Mutating a minibinder against a TetR/AcrR regulator

The target is a TetR/AcrR family transcriptional regulator from Burkholderiaceae.

Target sequence: MSATQSGFTANASFPRIDTPSILQPPRQRRARETEQALLGAGRELLASRDFAAVSVAQIAAACQVSVGAFYGRFRDKMAYFEALRALVMEETAASTERYLAQERWEDVPTPVLLEKATRFMVLGTLANRGVIRASLRHASTRPEEWVPHRQSGEAIVERMVQLLVPRLAMPADTAEVRVRFAMQAVFSVLVNAVLNDSGPLHLDDEQMIPELNRLMAGYLGVPCAEPA

Starting binder: SRPRRVLRLGLEHVEILFDSIVRDGDTSEDSFNQVLRIIRRDPLGRLLYYQYRRRNPARVPAMELAANVMGVMRRYLA

Predicted complex (target, then binder):
């Protein structure tokens, strides 16, 4: 008899519908759970909708709580968005520090590192495009709405400088300028793709990652990991 | 199609994140719950996540849940 046919094979009885029983103080745990649920619901709705089209009522309904419960947690829809963005920025910071850690790449050839880092940035941008687009639109009249994203991008750039500058065949000061500008170019392409979706390559096009990798590799004097 | 391409790219992102956590030997619920929040961005991942939670009221580790949902998504895309 072969191994299990599917990860869906039930290895437990059909579940009863229960909220997980938690021994923490009910009020404190329930408030934290409600806030996390509300943020999760908005994140799910933003995957297919602009933030302007998402109502507080939809967010609350997805969590089976009242609109009043929503406003008990968040002053208004913008305060809610700020919390959601903060969660996404925290997750992005954590995953960036893990994936772009120097020790992960010690024995990896520079062309492979560059391709994987480019891929990571494009996939992360796609995953968070709803939050990014909303922030870009808000920033048209409130420039401070972009500050957390600029800071997140700056942290990624600093990690890339640390990873790449020692690897490039050029003086370190020159390499730093080149890496910083290459990253600026990549982020500019990605931001425009999120905001305007104007093409010629769209964020989800199969050629976006290869073409951005070629752009960075050519500019930095690194062989391209994918054959042309 | 565009929806299938977005699903495949989203799954690839989640797989990269998941694998990086595992490679570091990190077993924390918080790390894999972050992966699960990204899985739920995609309609298929969200459906599978909630179906799994409903069928398994005993709490399973977030790592196991993420791996199971990712595996089903990969088979769907095959």

Every structure and every verdict on binding here comes from prediction, and none from measurement.

1. What does H13→I/R46→K do to the starting binder, our first parent? It is predicted to be severely damaging. In the parent, H13 on helix 1 rests against target L123 and G124, while R46 on helix 3 forms a salt bridge with target E44. The mutant cannot be placed reliably on the target, so we have no new contacts to read and cannot divide the blame.

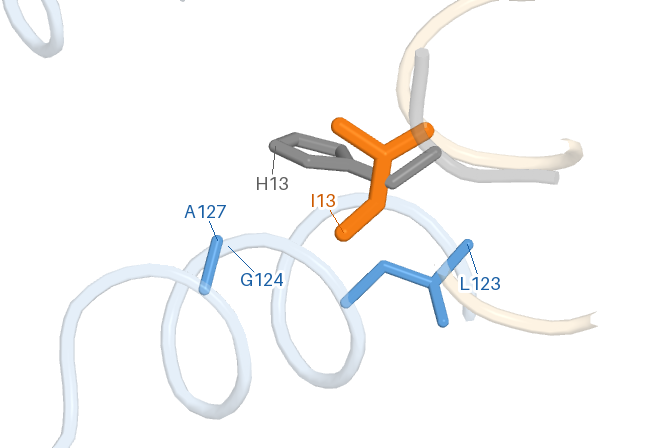
H13→I near target L123, G124 and A127, with the old side chain in gray, the new one in orange and target residues in blue. Dashes in these pictures mark polar contacts in a single prediction; only those that persist from model to model count as bonds in the text.

2. What about L48→K, on helix 3? The modelled interface deteriorates sharply, again leaving no trustworthy pose. Binder L48 has no lasting contact with the target, so the cause is probably indirect: leucine may help hold the binder's helices together, a job that suits a charged lysine poorly.

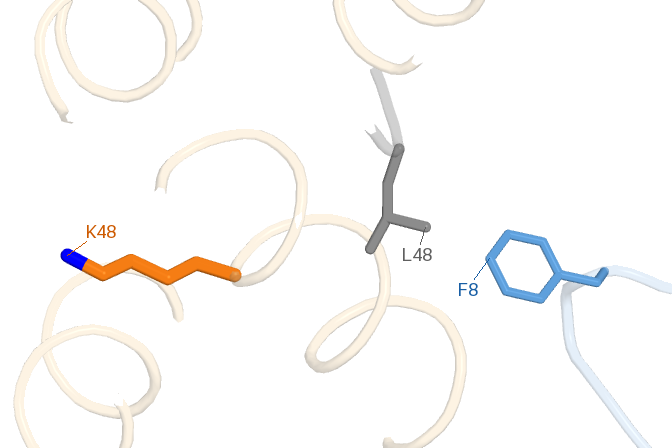
L48→K, with the mutant overlaid on the parent's pose and target F8 drawn.

3. How does H13→Y fare? It is far superior by the score and becomes the parent. Tyrosine keeps histidine's contacts with target L123 and G124 and also reaches F120 and A127. The binder shifts, and its R5 stops resting against target E206. This mutation stands alone, so it earns the credit, probably because the larger ring covers more of this nonpolar patch.

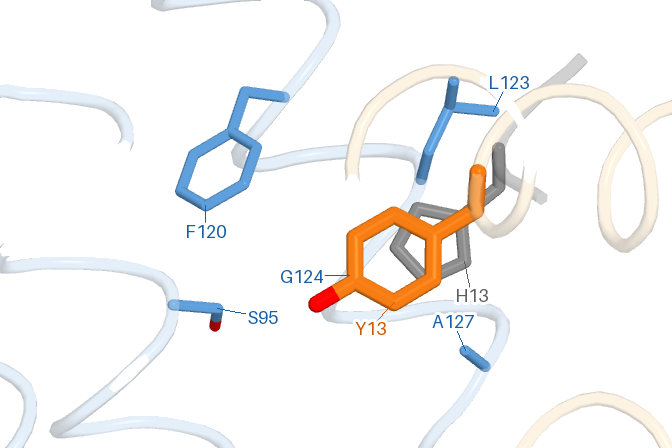
H13→Y among target S95, F120, L123, G124 and A127.

4. What follows from R37→Y/R41→A, both on helix 2? The modelled interface improves, and both mutations carry forward. Each arginine in the parent pairs with target E91 but also sits near the positive charge of target R43. In the adjusted pose, binder Y37 lies against target G40, and binder A41 only grazes target R43, E44 and A47. Binder D19 and S20 also pick up target R104. Less charge repulsion is a plausible explanation, though neither mutation is tested alone.

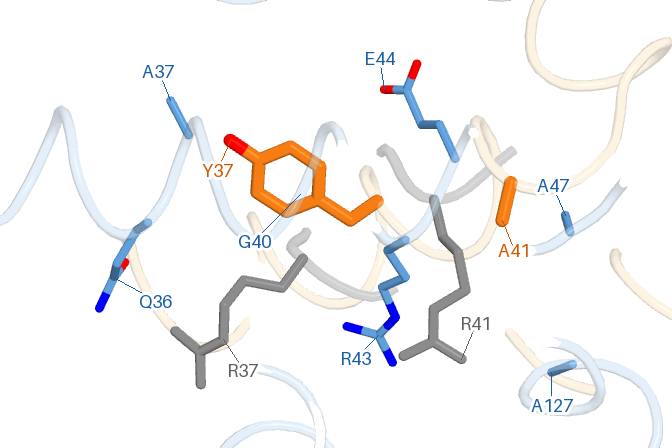
R37→Y/R41→A with nearby target residues, including G40, R43, E44 and A47.

5. And if G10→I/Y37→R adds a side chain to helix 1 while restoring an arginine? The pair is predicted to be advantageous and gives us a new parent. Where glycine had no steady partner, I10 meets target A127, plausibly extending the nonpolar contact beside binder Y13. R37 gives up tyrosine's contact with target G40, lies against L87 and bridges to E91 again, despite target R43 nearby. The pose moves too: binder R2 gains target D197, while binder D19 and S20 lose target R104. We cannot separate the two contributions, but tyrosine is evidently not required at position 37.

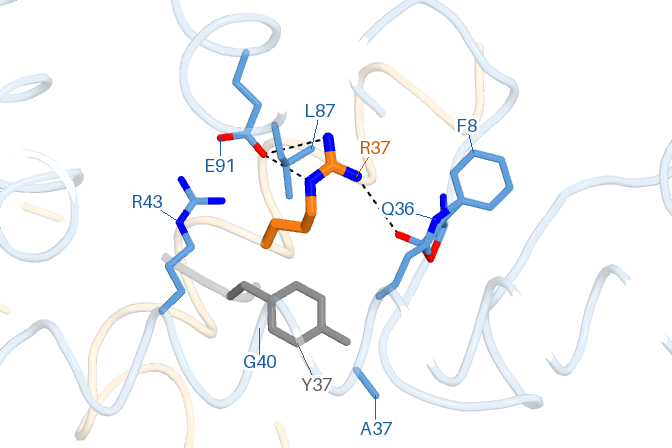
Y37→R beside target G40, R43, L87 and E91.

6. Does Y50→N/L65→E, on helices 3 and 4, make a difference? The modelled interface is about as good as before, and the parent stays. Neither position holds a steady contact with the target before or after, which may be why polar replacements are accepted.

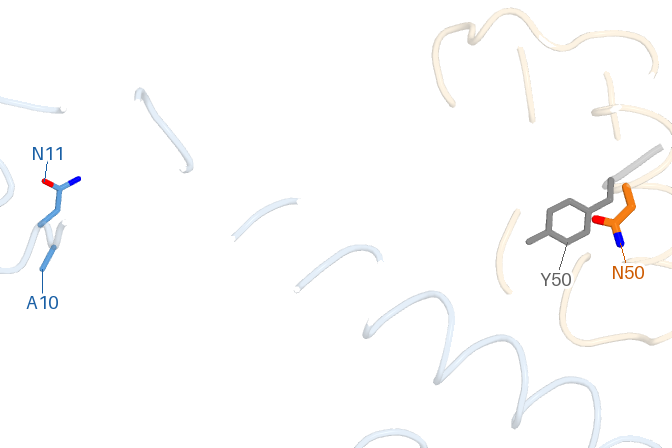
Y50→N with target A10 and N11.

7. Where does R2→V/E29→R lead? To a mutant far inferior by the score. At the start of helix 1, R2 forms salt bridges with D197 and D204 in the target's loops, and valine keeps neither. Binder E29 only brushes target I17, and arginine there finds no stable partner. The pose shifts. Losing the bridges is the likelier cause, although the charge reversal at position 29 may contribute.

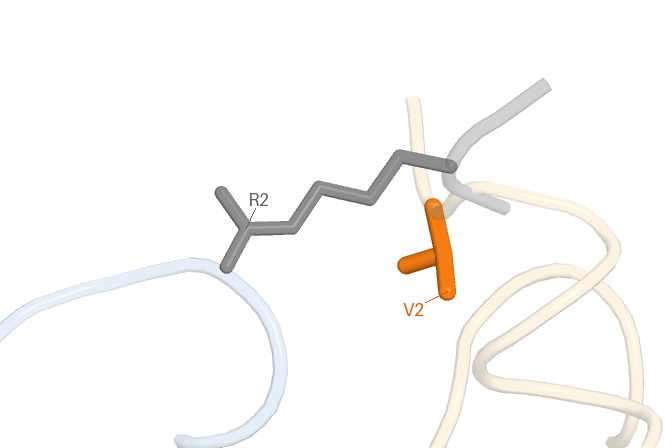
R2→V, with the parent overlaid on the mutant's pose and no target residue near enough to draw.

8. What would you expect of S20→L/D42→H? The modelled interface deteriorates, so the parent is kept. On helix 1, leucine adds target Y99 to serine's contact with R98, while loop position 42 loses its faint contact with target E44 and R129. As the binder moves, its I21 leaves target R98, its R23 leaves target R104, and its Q34 loses a hydrogen bond to the backbone of target E91. Leucine's bulk may displace its neighbours, but the histidine could also be responsible.

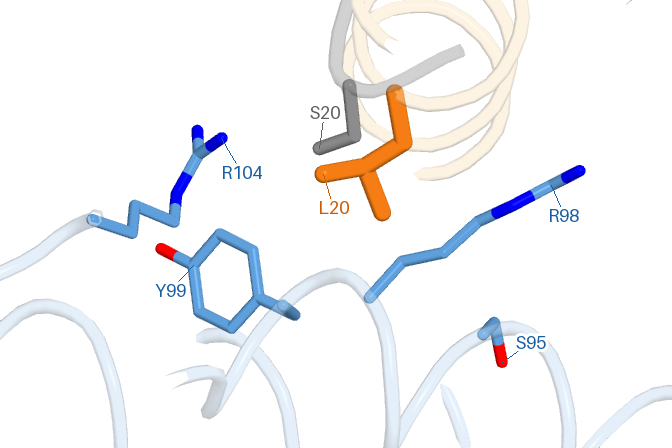
S20→L near target S95, R98, Y99 and R104.

9. What of S20→A by itself? It is predicted to be tolerated, without replacing the parent. Alanine sits against target R98 as serine does, although binder R23 slips off target R104. The serine hydroxyl appears dispensable.

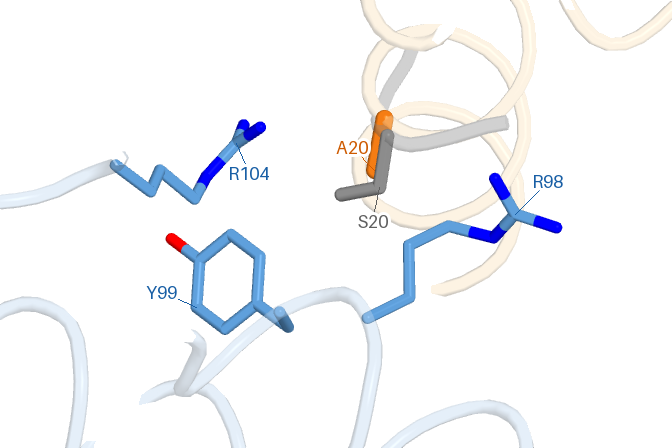
S20→A facing target R98, Y99 and R104.

10. How does helix 1 take L9→K/S20→G? The mutant is about level by the score and is not kept. Binder L9 touches target L123, L126 and D204. In a shifted pose, lysine retains both leucines and bridges to target E206, but comes near the like charge of target R119. Glycine at position 20 hardly reaches target R98. Lysine's long hydrocarbon stem may stand in for leucine.

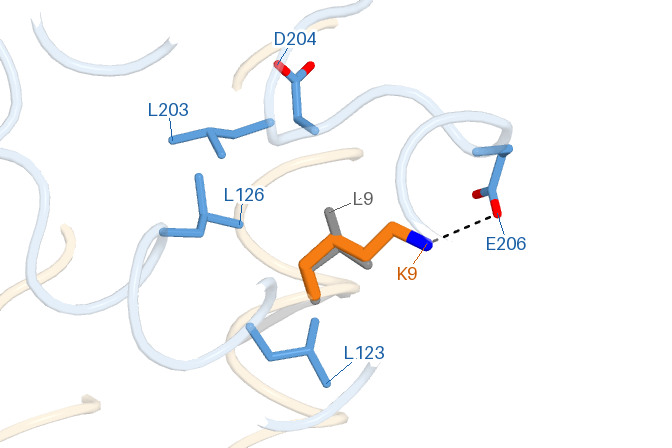
L9→K among target L123, L126, L203, D204 and E206.

11. What happens when E29→A/Y50→A trims two side chains? The modelled interface holds steady, and the parent remains. Position 29 loses only a glancing contact with target I17, and position 50 has no regular partner either way. Since the glutamate seems expendable, suspicion in mutant 7 falls more heavily on R2→V, though alanine cannot tell us what an arginine at position 29 costs.

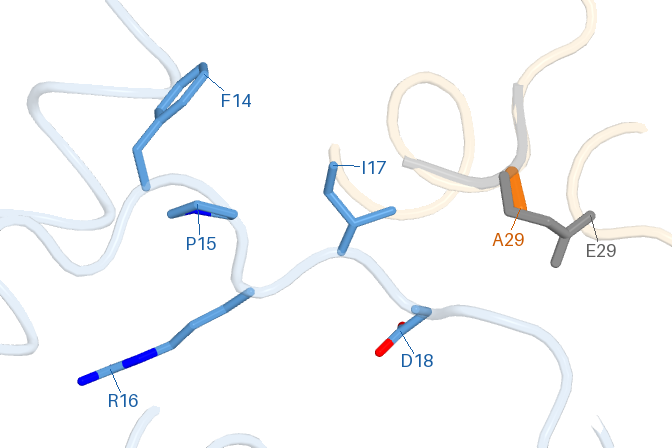
E29→A alongside target F14, P15, R16, I17 and D18.

12. How does Q34→A/I38→L, on helix 2, compare with the parent? The two are roughly equal by the score, so nothing carries forward. Binder Q34 hydrogen-bonds to target S95 and the backbone of E91, whereas alanine merely skims E91. Either side chain at position 38 lightly touches target R43, E91 and A127, with leucine adding N128. The hydrogen bonds may bring little net gain, as is common where water can supply alternatives.

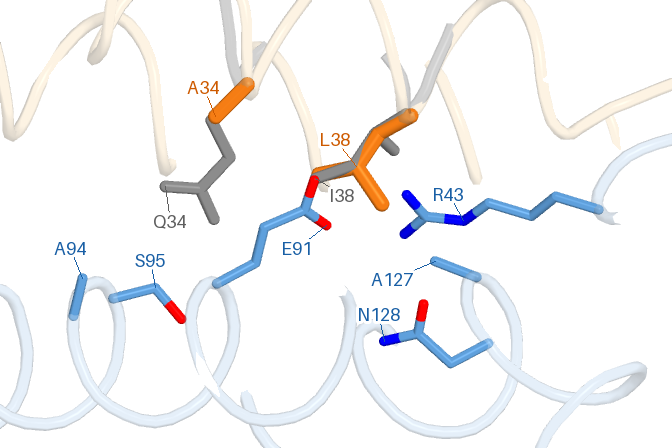
Q34→A/I38→L with target R43, E91, S95, A127 and N128.

13. What comes of V6→I/S20→D? The pair is predicted to be neutral, and the parent stands. Isoleucine keeps valine's contact with target D204 and adds R129. Aspartate stays against target R98, touches Y99 and hydrogen-bonds to its backbone, and forms a salt bridge with R104. The contacts do not explain why these additions bring no gain.

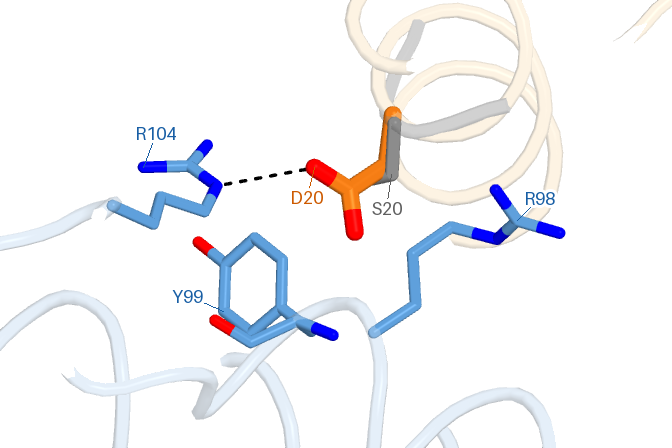
S20→D next to target R98, Y99 and R104.

14. What is the effect of I21→E/A41→H? The modelled interface deteriorates greatly, and the mutant is set aside. Glutamate keeps isoleucine's contact with target R98 and even adds a salt bridge, while histidine, like alanine, lies against target R43. Yet the pose changes, parting binder S20 from target R98, binder R37 from target L87, and binder P43 from target E44. Position 21 may need a nonpolar side chain, or position 41 a small one; this pair cannot tell us which.

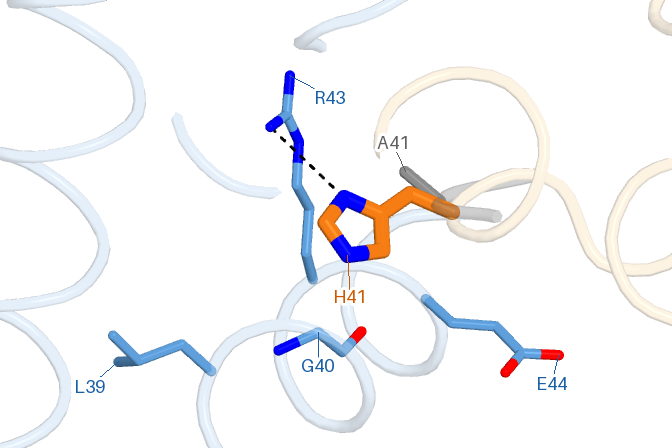
A41→H beside target L39, G40, R43 and E44.

15. Where does D26→E/P43→K leave us? About where we were by the score, with the same parent. Loop residue D26 bridges to target R98, and the longer glutamate does not. On helix 3, P43 rests on target E44 and A47, whereas lysine scarcely meets E44 in the shifted pose. These contacts seem to be secondary, perhaps because other binder residues also engage target R98.

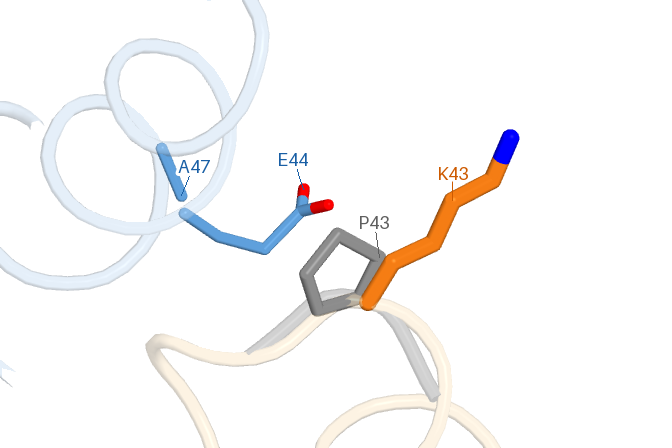
P43→K with target E44 and A47.

16. How does the binder respond to R5→K/L65→M? Both together are predicted to be tolerated, but are not adopted. Binder R5 forms a salt bridge with target D204, which dwindles to a light touch with lysine. Position 65 stays out of steady contact. Binder R2 also pairs with target D204, which may cushion the loss.

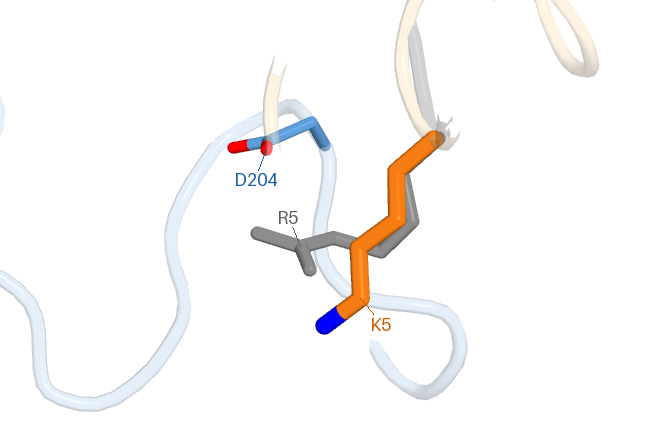
R5→K opposite target D204.

17. Does shortening a side chain with E29→D matter? The modelled interface is essentially unchanged, and the parent is retained. Aspartate keeps the charge but loses the marginal contact with target I17, again suggesting that this contact counts for little.

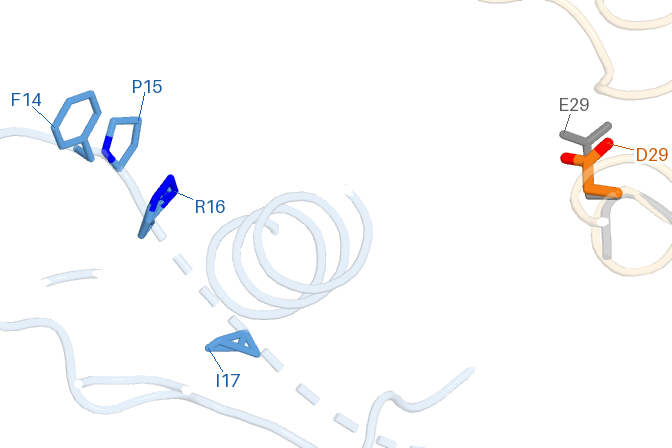
E29→D near target F14, P15, R16 and I17.

The best design overall is mutant 5, which differs from the start by G10→I/H13→Y/R41→A. It is far superior to the start by the score, and its interface is predicted with confidence.

Final binder: SRPRRVLRLILEYVEILFDSIVRDGDTSEDSFNQVLRIIRADPLGRLLYYQYRRRNPARVPAMELAANVMGVMRRYLA

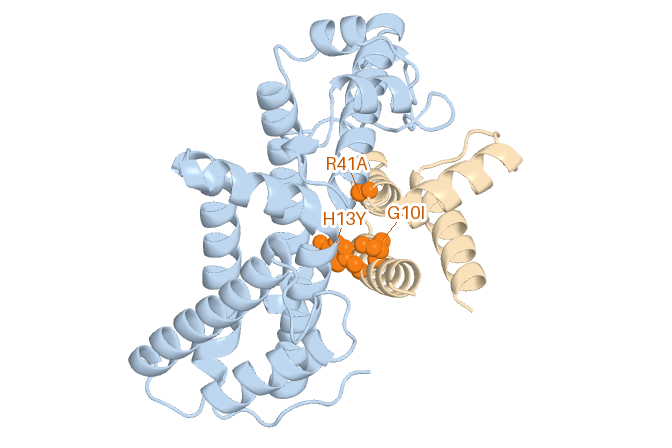
The whole final complex, with the target in pale blue, the binder in pale orange and the side chains that differ from the start as orange spheres.

So what does this target want from a binder? The predictions favor a largely nonpolar face on helix 1 against target F120, L123, G124, L126 and A127. Tyrosine at binder position 13 has the clearest support. Beside it, the best design has isoleucine at 10 and leucine at 9, where lysine's long chain is also tolerated.

Around that patch, the favored design matches charges: binder R2 meets target D197 and D204, binder E12 meets target R119, binder D24 meets target R98, and binder R37 meets target E91. R2 appears especially worth keeping, while E12 and D24 are untested. The predictions also lean toward nonpolar I21 and a compact residue at position 20 by target R98, and alanine at position 41 by target R43, although these preferences rest mostly on paired mutations. Binder positions 5, 26, 34, 38, 43, 50 and 65 accept the replacements tried.

The predictions disfavor lysine at binder position 48, even though the original leucine has no steady target contact, and they disfavor the pairs H13→I/R46→K, R2→V/E29→R, I21→E/A41→H and, less severely, S20→L/D42→H. Nor do they reward salt bridges for their own sake: none of the mutants that add one at position 9, 20 or 21 improves the modelled interface.